# Designing an antibody Fv against a Microvirga anti-sigma factor antagonist

The target, an anti-sigma factor antagonist from Microvirga: MKIALEALDGDAAVLRLDGRLDAAAAPKVQKSLEEALAQGRAHIAVDLDQVSFIDSTGLGTLVSGLKASRRAEGNLRLVAPGAQVRKLLRLTTLDRVFTVSETLEGA

The starting Fv, with heavy (H:) and light (L:) chains each numbered sequentially: VH: EVQLVESGAEVKKPGSSVKVSCKASGYTFSIYYIHWVRQAPGQGLEWMGGILVILETPYYAQKFQGRVTITADESTSTAYMELSSLRSEDTAVYYCARAAWFRPYIFDVWGQGTTVTVSS VL: QSALTQPASVSGSLGQSVTISCTGTSSDKVYIDLVSWYQQHPGKAPNLMIYETKRASGVSNRFSGSKSGNTASLTISGLQAEDEADYYCSSLASTGSIVFGGGTKLTVL

The two are predicted to dock like this:
Amino acid sequence: MKIALEALDGDAAVLRLDGRLDAAAAPKVQKSLEEALAQGRAHIAVDLDQVSFIDSTGLGTLVSGLKASRRAEGNLRLVAPGAQVRKLLRLTTLDRVFTVSETLEGA
Amino acid sequence: EVQLVESGAEVKKPGSSVKVSCKASGYTFSIYYIHWVRQAPGQGLEWMGGILVILETPYYAQKFQGRVTITADESTSTAYMELSSLRSEDTAVYYCARAAWFRPYIFDVWGQGTTVTVSS
Amino acid sequence: QSALTQPASVSGSLGQSVTISCTGTSSDKVYIDLVSWYQQHPGKAPNLMIYETKRASGVSNRFSGSKSGNTASLTISGLQAEDEADYYCSSLASTGSIVFGGGTKLTVL
């Protein structure tokens, strides 16, 4: 898993992920989300365009990030999730909870 | 032991509201859904809605949208379902049931049911 | 009206096998792969028996789940008197709603 955190205008950030979001990657992704929030970035876009696979541990990391962003009076949104990620969101009914867009600008 | 214990039976007049509680024990309440399912006399099971406790996000069946409110209190491990503008057709047994957050469609533990009777 | 259709009743003799069907309708898209089965005795809460063709904890191996095409099935082998109950299938709809079938009354002869 390659991870890049990029600050955007205001209190926003994008977290770009490349690879598998599974139990092995989850601690590093969690740390990056915590770093963004510690910098005052309450509005986080997680770019999933290069994410090939997600399991329940990986999705749990995104759920925890969403809760933390909401506590900071922001939000966490998902950008360009692939078919496998979309299926997991539907099966968990989290597609009703996460804001999903096809591009970073679609927020 | 995992348990869901519901509040006692209620008799209500048409036009009033009812609030049923569901107390959870024996597991980590925050990482489960609590769903509400009702059963009118002689009828089948009807899903009303649910809530993922950790995110405090309720989901409602379209039929009940605007009349049902589902909440959860993590500090007391208790979920609530409130149904307003009661009619005689709302006479039913109301069940709570849990589902793990990653499989919200599998109801592995059920409450004992709460009978709500709506009559004038 | 339900997106999952079950027969209203089925019957079988002691020691025989019975199969209860649960078929998705065209009105709503439901995930047949995600069907669960619940047993309900009179005056009791439903009890999870099968989820995604797997037996729930503590459920007898006389109960089995299967699926083919747009139909999930519950099979009960070696019928016993205690198996006489109502059986419901349920699943997730593409809308995110939970759907129950209409229920099937099993009579053991």

All structures and binding outcomes here were computed predictions, and none was measured experimentally.

## Step 1. L:Leu92Ser

The substitution L:Leu92Ser, in CDR-L3, was predicted to weaken binding greatly. Leucine had rested against target Leu91, whereas with serine the complex could not be modelled reliably. A small polar side chain probably could not replace that hydrophobic contact. The starting design remained the reference, the best design so far and the basis for the next step.

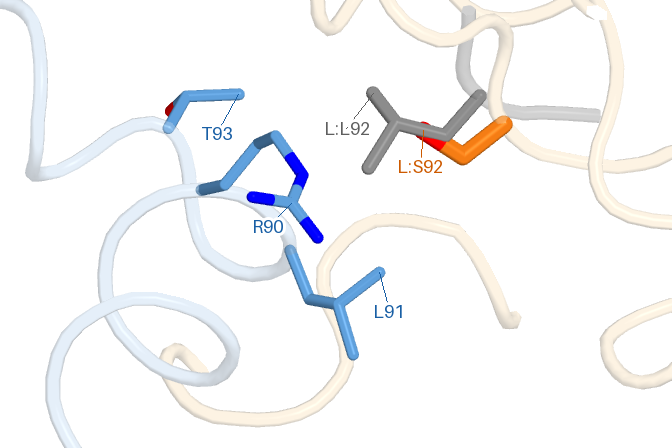
L:Leu92Ser, with the old side chain in gray, the new one in orange, and target Arg90, Leu91 and Thr93 in blue. Only one of the repeated predictions is pictured each time, with dashes for its possible hydrogen bonds; a bond that most other predictions lack is treated as absent in the text.

## Step 2. L:Leu34Ser

In CDR-L1, L:Leu34Ser left the modelled interaction about the same and was not kept. Both side chains only grazed target Leu91, so this leucine apparently had little to lose.

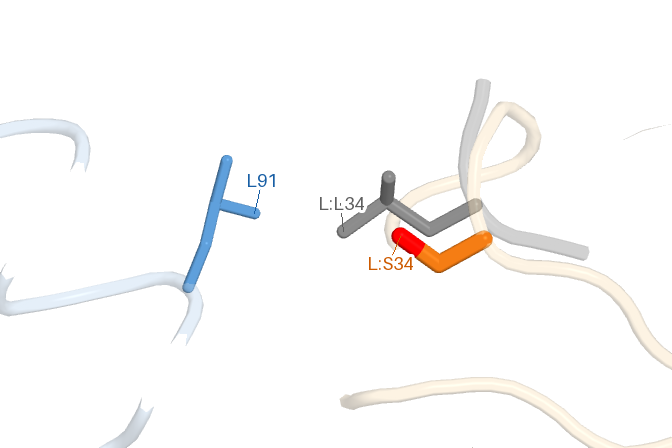
L:Leu34Ser beside target Leu91.

## Step 3. L:Leu92Tyr

With L:Leu92Tyr, the modelled interaction became much weaker, and the reference stood. The leucine that met target Leu91 was gone, and no dependable binding arrangement emerged. Taken with serine, this suggested a need for a medium-sized nonpolar side chain, the aromatic ring perhaps being too bulky.

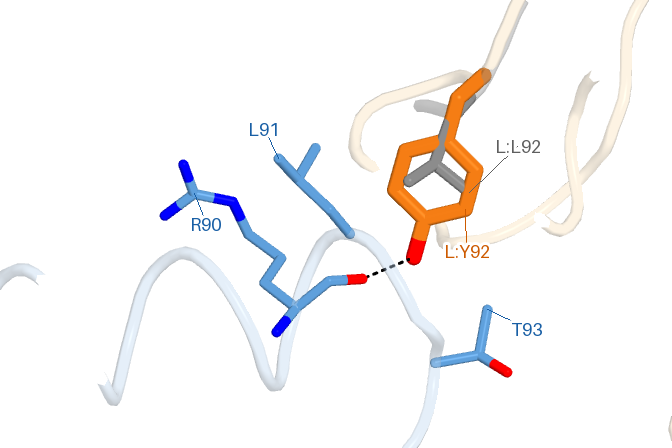
L:Leu92Tyr with target Arg90, Leu91 and Thr93.

## Step 4. H:Trp101Phe

H:Trp101Phe, in CDR-H3, was predicted to strengthen binding greatly and gave a new reference. Phenylalanine retained tryptophan's contacts with target Leu59, Gly60 and Leu94 but gave up Ser56, while H:Ile54 gained a contact with target Val63. The smaller ring may have fitted this largely nonpolar helical surface more comfortably.

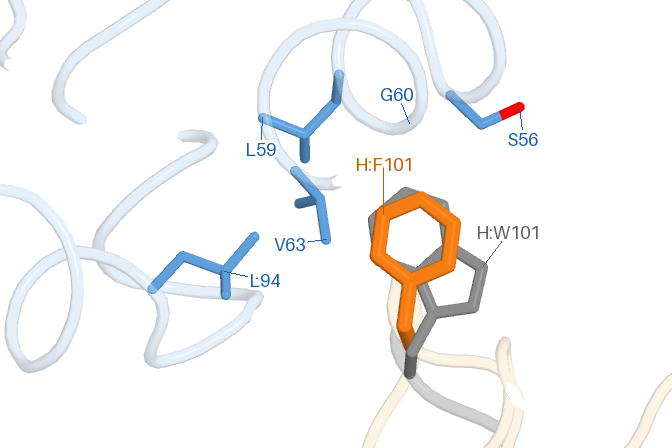
H:Trp101Phe among target Ser56, Leu59, Gly60, Val63 and Leu94.

## Step 5. L:Ser94Gly

Predicted binding was essentially unchanged by L:Ser94Gly, which was set aside. Neither residue at this CDR-L3 position made a lasting contact with the target.

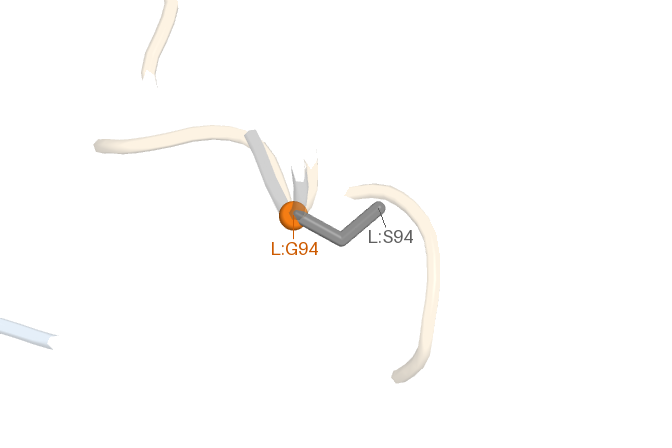
L:Ser94Gly, with no target residue near enough to draw.

## Step 6. H:Phe29Glu

The modelled interaction grew stronger with H:Phe29Glu, in CDR-H1, and the substitution was carried forward. Neither side chain engaged the target steadily, so direct contacts did not explain the gain. Nearby, H:Ile31 came to lie against target Gly60 and Val63, while H:Ile54 lost its contact with that valine. A shift in the loop may have been responsible.

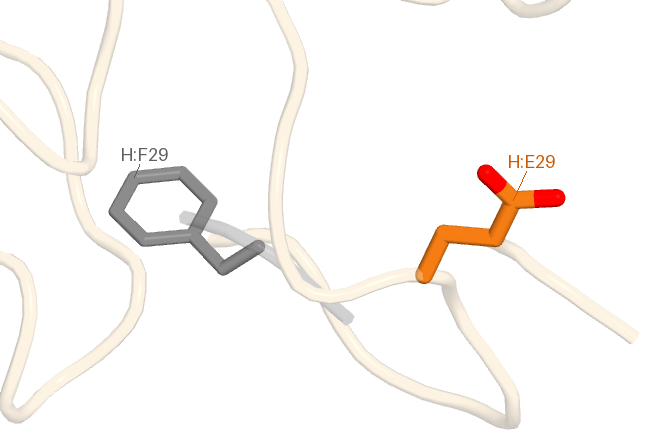
H:Phe29Glu, with the old binder laid onto the new pose and no target residue close enough to show.

## Step 7. H:Ile54Val

H:Ile54Val, in CDR-H2, made no appreciable difference to predicted binding and was not adopted. Valine leaned on target Lys67 as isoleucine had, suggesting that the extra carbon was dispensable.

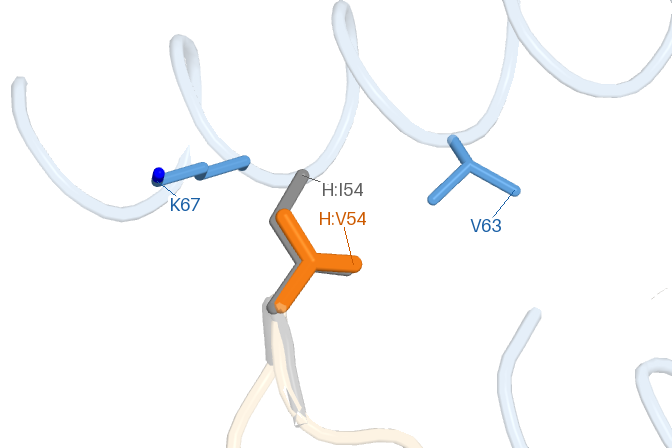
H:Ile54Val near target Val63 and Lys67.

## Step 8. L:Thr95Gln

The modelled interaction held level after L:Thr95Gln, in CDR-L3, so the reference kept threonine. Both residues formed a hydrogen bond to target Arg96 through their backbone, which plausibly made the side chain's identity unimportant.

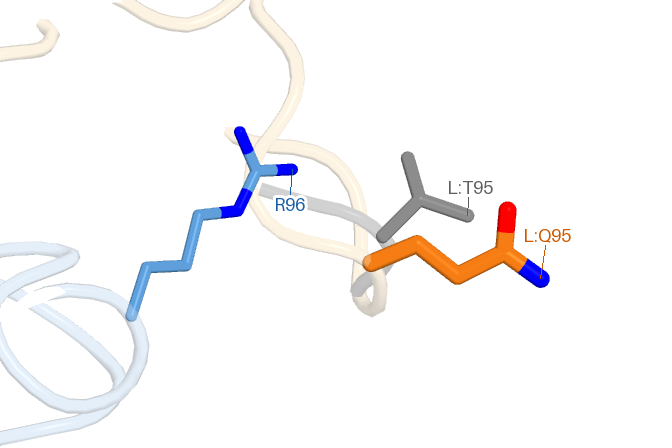
L:Thr95Gln beside target Arg96.

## Step 9. H:Phe102Lys

H:Phe102Lys, in CDR-H3, was predicted to weaken binding and was dropped. The ring had covered target Asp55, Ser56 and Leu88, but lysine kept only Ser56 and formed no salt bridge with the aspartate. H:Tyr33 also lost its hydrogen bond to target Thr93. New contacts from H:Thr57 to target Val97 and from H:Phe101 to target Val63 evidently did not compensate. A flexible, charged chain seemed a poor replacement for a broad nonpolar face.

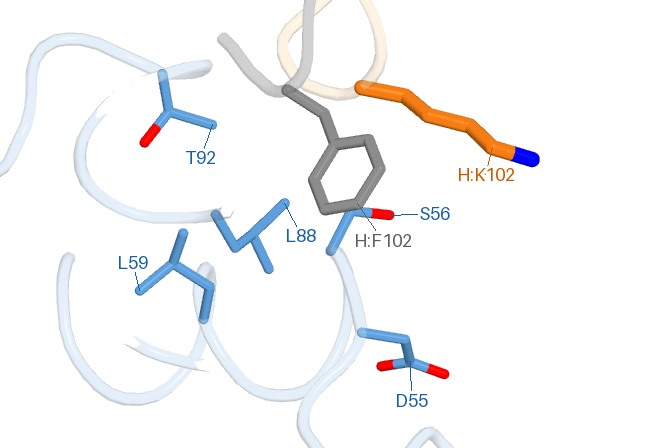
H:Phe102Lys with target Asp55, Ser56, Leu59, Leu88 and Thr92.

## Step 10. H:Tyr33Ser, H:Phe101Asn and H:Phe102Leu

Together, H:Tyr33Ser, H:Phe101Asn and H:Phe102Leu made the modelled interaction weaker, and none was kept. In CDR-H1, serine lost tyrosine's hydrogen bonds to target Thr93 and the backbone of Thr92. Asparagine abandoned the patch formed by target Leu59, Gly60 and Leu94. H:Leu102 held target Ser56 but traded Asp55 and Leu88 for Leu59 and Thr92, and H:Pro104 gained target Thr93. Removing the aromatic side chains probably cost both packing and hydrogen bonding, though their shares could not be separated.

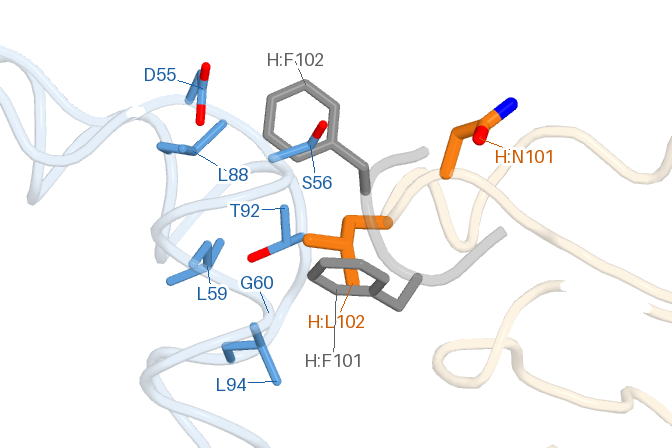
H:Phe102Leu and H:Phe101Asn with target Asp55, Ser56, Leu59, Gly60, Leu88, Thr92 and Leu94.

## Step 11. H:Phe102Leu, L:Leu34Phe and L:Leu92Gln

Combining H:Phe102Leu, L:Leu34Phe and L:Leu92Gln was predicted to weaken binding, leaving the reference in place. H:Leu102 retained only target Ser56, although H:Phe101 picked up target Val63. L:Phe34 now pressed against target Leu91, but L:Tyr31 lost its contact there, and L:Gln92 merely brushed target Leu91 and Thr93. Reduced nonpolar packing by either chain could have accounted for the decline.

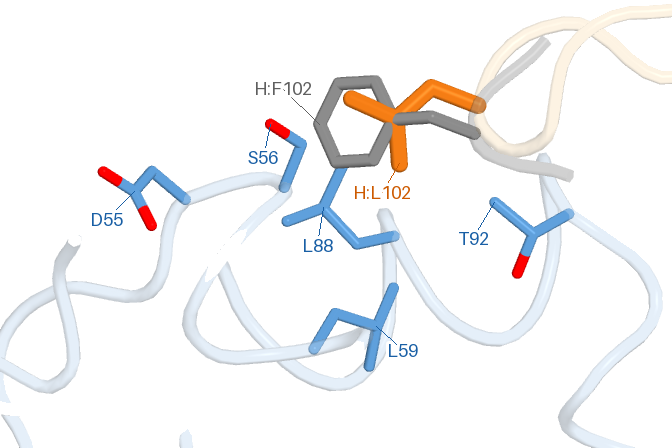
H:Phe102Leu with target Asp55, Ser56, Leu59, Leu88 and Thr92.

## Step 12. H:Ile34Met, H:Ile54Val and H:Phe101Trp

The modelled interaction got weaker with H:Ile34Met, H:Ile54Val and H:Phe101Trp, and the set was discarded. Neither H:Ile34 nor H:Met34, in CDR-H1, had a persistent target contact, and valine still met target Lys67. Tryptophan added target Ser56 and Thr92 to phenylalanine's contacts, but H:Tyr33 lost its hydrogen bond to target Thr93. Steps 4 and 7 pointed to tryptophan as the likeliest cause, although methionine was untested alone. Touching more of the target need not mean fitting it better.

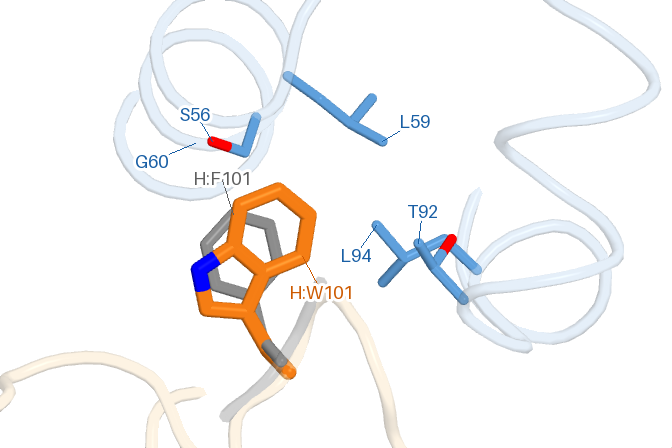
H:Phe101Trp among target Ser56, Leu59, Gly60, Thr92 and Leu94.

## Step 13. H:Ser30Pro, H:Thr57Asp and L:Ser94Gly

H:Ser30Pro, H:Thr57Asp and L:Ser94Gly were jointly predicted to strengthen binding, and all three entered the reference. In CDR-H2, threonine had only skimmed target Arg70 and Val97. Aspartate formed salt bridges with target Arg70 and Arg96, plus a backbone hydrogen bond to Arg96. The other two positions had no stable target contact before or after. Charge pairing was a plausible explanation, but it was not isolated, and proline might also have helped by stiffening CDR-H1.

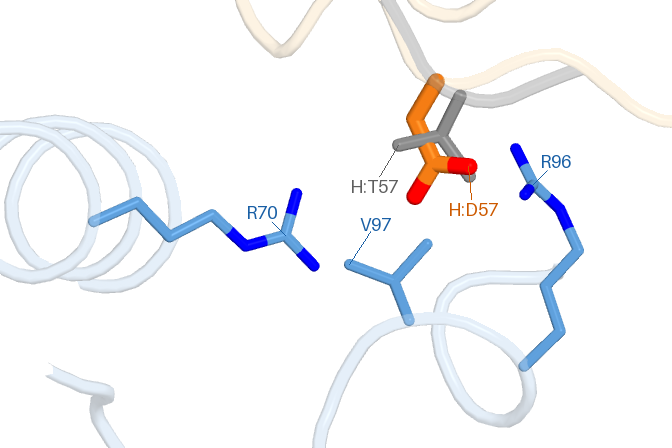
H:Thr57Asp with target Arg70, Arg96 and Val97.

## Step 14. H:Leu55Ile, H:Asp57Ser and H:Tyr59His

The CDR-H2 substitutions H:Leu55Ile, H:Asp57Ser and H:Tyr59His left predicted binding about where it was and were not retained. Isoleucine kept target Lys67 but exchanged Val63 and Leu66 for Val97. Serine lost aspartate's salt bridges and hydrogen bond, and scarcely reached target Val97. Histidine lay against target Arg96 as tyrosine had and added a hydrogen bond to it. Either gains offset losses, or the salt bridges mattered less than they appeared to.

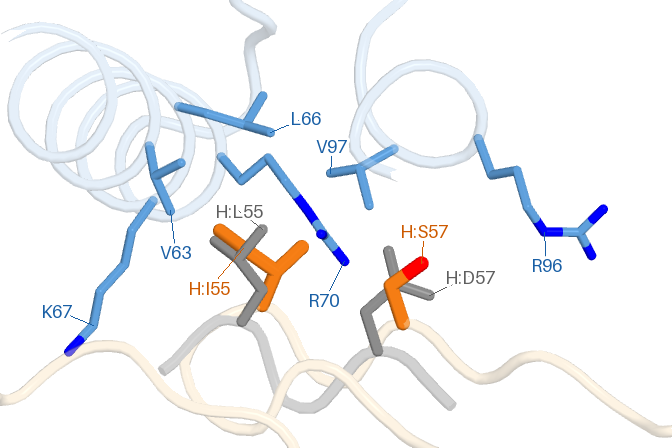
H:Leu55Ile and H:Asp57Ser with target Val63, Leu66, Lys67, Arg70, Arg96 and Val97.

## Step 15. H:Tyr33Ser, H:Leu55Phe and H:Phe102Leu

With H:Tyr33Ser, H:Leu55Phe and H:Phe102Leu, the modelled interaction became far weaker, so the reference stood. Serine again lost the hydrogen bonds to target Thr92 and Thr93. H:Leu102 kept target Ser56 but let go of Asp55, Leu59 and Leu88. H:Phe55 added target Arg70 and Val97 to leucine's contacts, and H:Phe101 gained target Val63. However, H:Asp57 lost its salt bridge to target Arg96, and H:Ile31 parted from target Gly60. The new ring may have crowded its neighbours, compounding the loss of the two aromatics.

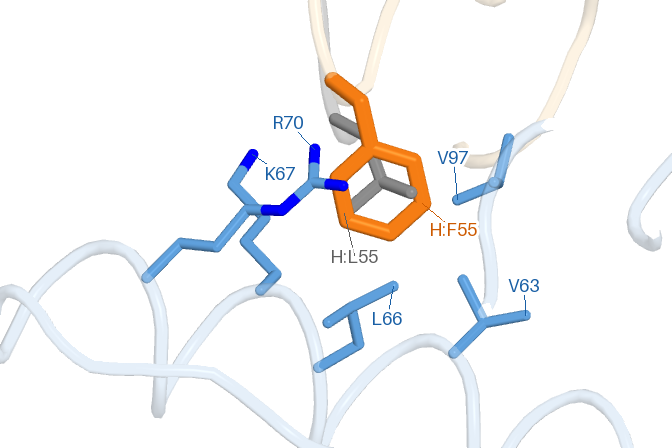
H:Leu55Phe among target Val63, Leu66, Lys67, Arg70 and Val97.

## Step 16. H:Leu55Tyr

On its own, H:Leu55Tyr was predicted to weaken binding severely and was rejected. Leucine had nestled against Val63, Leu66 and Lys67 on a target helix, while the tyrosine variant could not be placed with confidence. Alongside the isoleucine and phenylalanine variants, this suggested that an aliphatic chain suited the site better than a ring.

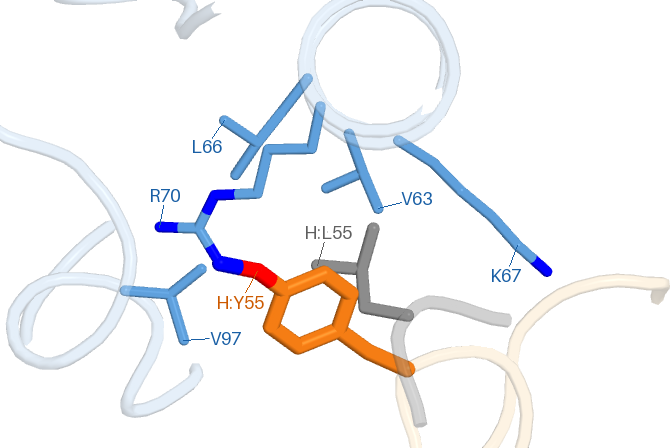
H:Leu55Tyr with target Val63, Leu66, Lys67, Arg70 and Val97.

## Step 17. H:Pro30Ser, H:Asp57Thr and H:Phe101Trp

The reversions H:Pro30Ser, H:Asp57Thr and H:Phe101Trp made the modelled interaction much weaker and were not kept. H:Ser30, like proline, made no sustained target contact. Threonine gave up the salt bridges to target Arg70 and Arg96 and the hydrogen bond to the latter, while tryptophan again spread onto target Ser56 and Thr92. The result agreed with steps 4 and 13 without apportioning the loss.

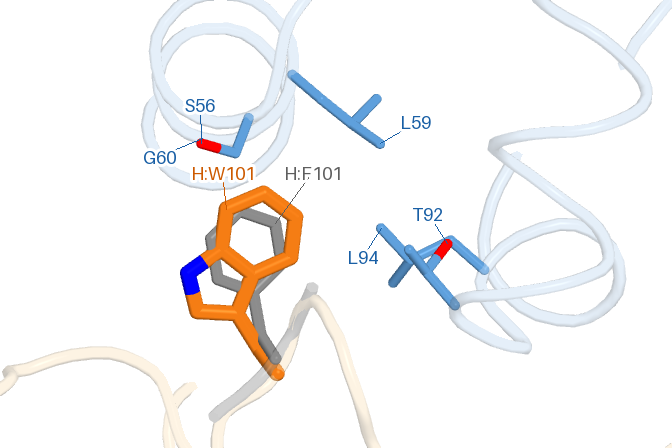
H:Phe101Trp beside target Ser56, Leu59, Gly60, Thr92 and Leu94.

## The final design and what the predictions favored

The best design was the reference from step 13, carrying H:Phe29Glu, H:Ser30Pro, H:Thr57Asp, H:Trp101Phe and L:Ser94Gly. It was predicted to bind much more strongly than the start, through a confidently modelled interface.

Its sequence: VH: EVQLVESGAEVKKPGSSVKVSCKASGYTEPIYYIHWVRQAPGQGLEWMGGILVILEDPYYAQKFQGRVTITADESTSTAYMELSSLRSEDTAVYYCARAAFFRPYIFDVWGQGTTVTVSS VL: QSALTQPASVSGSLGQSVTISCTGTSSDKVYIDLVSWYQQHPGKAPNLMIYETKRASGVSNRFSGSKSGNTASLTISGLQAEDEADYYCSSLAGTGSIVFGGGTKLTVL

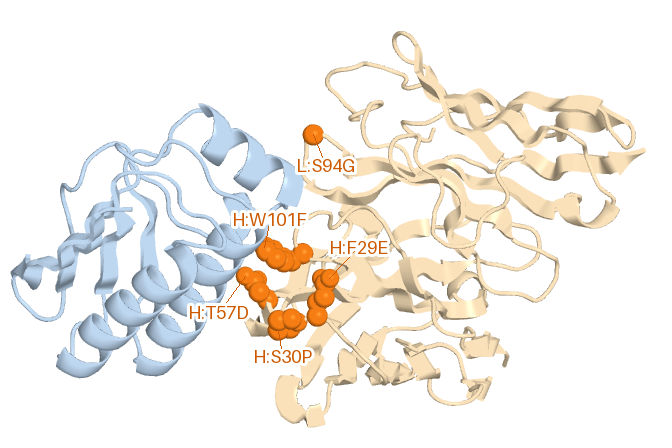
The whole final complex, with the target in pale blue, the binder in pale orange and side chains that differ from the start as orange spheres.

The predictions favored nonpolar side chains of well-matched size against the target's helices. These were H:Phe101 on target Leu59, Gly60 and Leu94; H:Phe102 across target Asp55, Ser56, Leu59 and Leu88; H:Leu55 on target Val63, Leu66 and Lys67; and L:Leu92 on target Leu91. H:Ile31, H:Ile54, H:Tyr59, H:Pro104 and L:Tyr31 supplied further packing.

The favored design also offered polar partners. H:Tyr33 hydrogen-bonded to target Thr92 and Thr93, H:Asp57 paired with target Arg70 and Arg96, and the framework residue H:Glu74 paired with target Lys67, although no step isolated any of these. H:Glu29 was favored over phenylalanine despite lacking a steady target contact.

The predictions argued against tryptophan in place of H:Phe101, lysine in place of H:Phe102, tyrosine in place of H:Leu55, and serine or tyrosine in place of L:Leu92. Combinations that removed the rings of H:Tyr33 or H:Phe102 also fared poorly. Overall, they favored a close fit over added bulk, with acidic side chains facing the target's basic residues.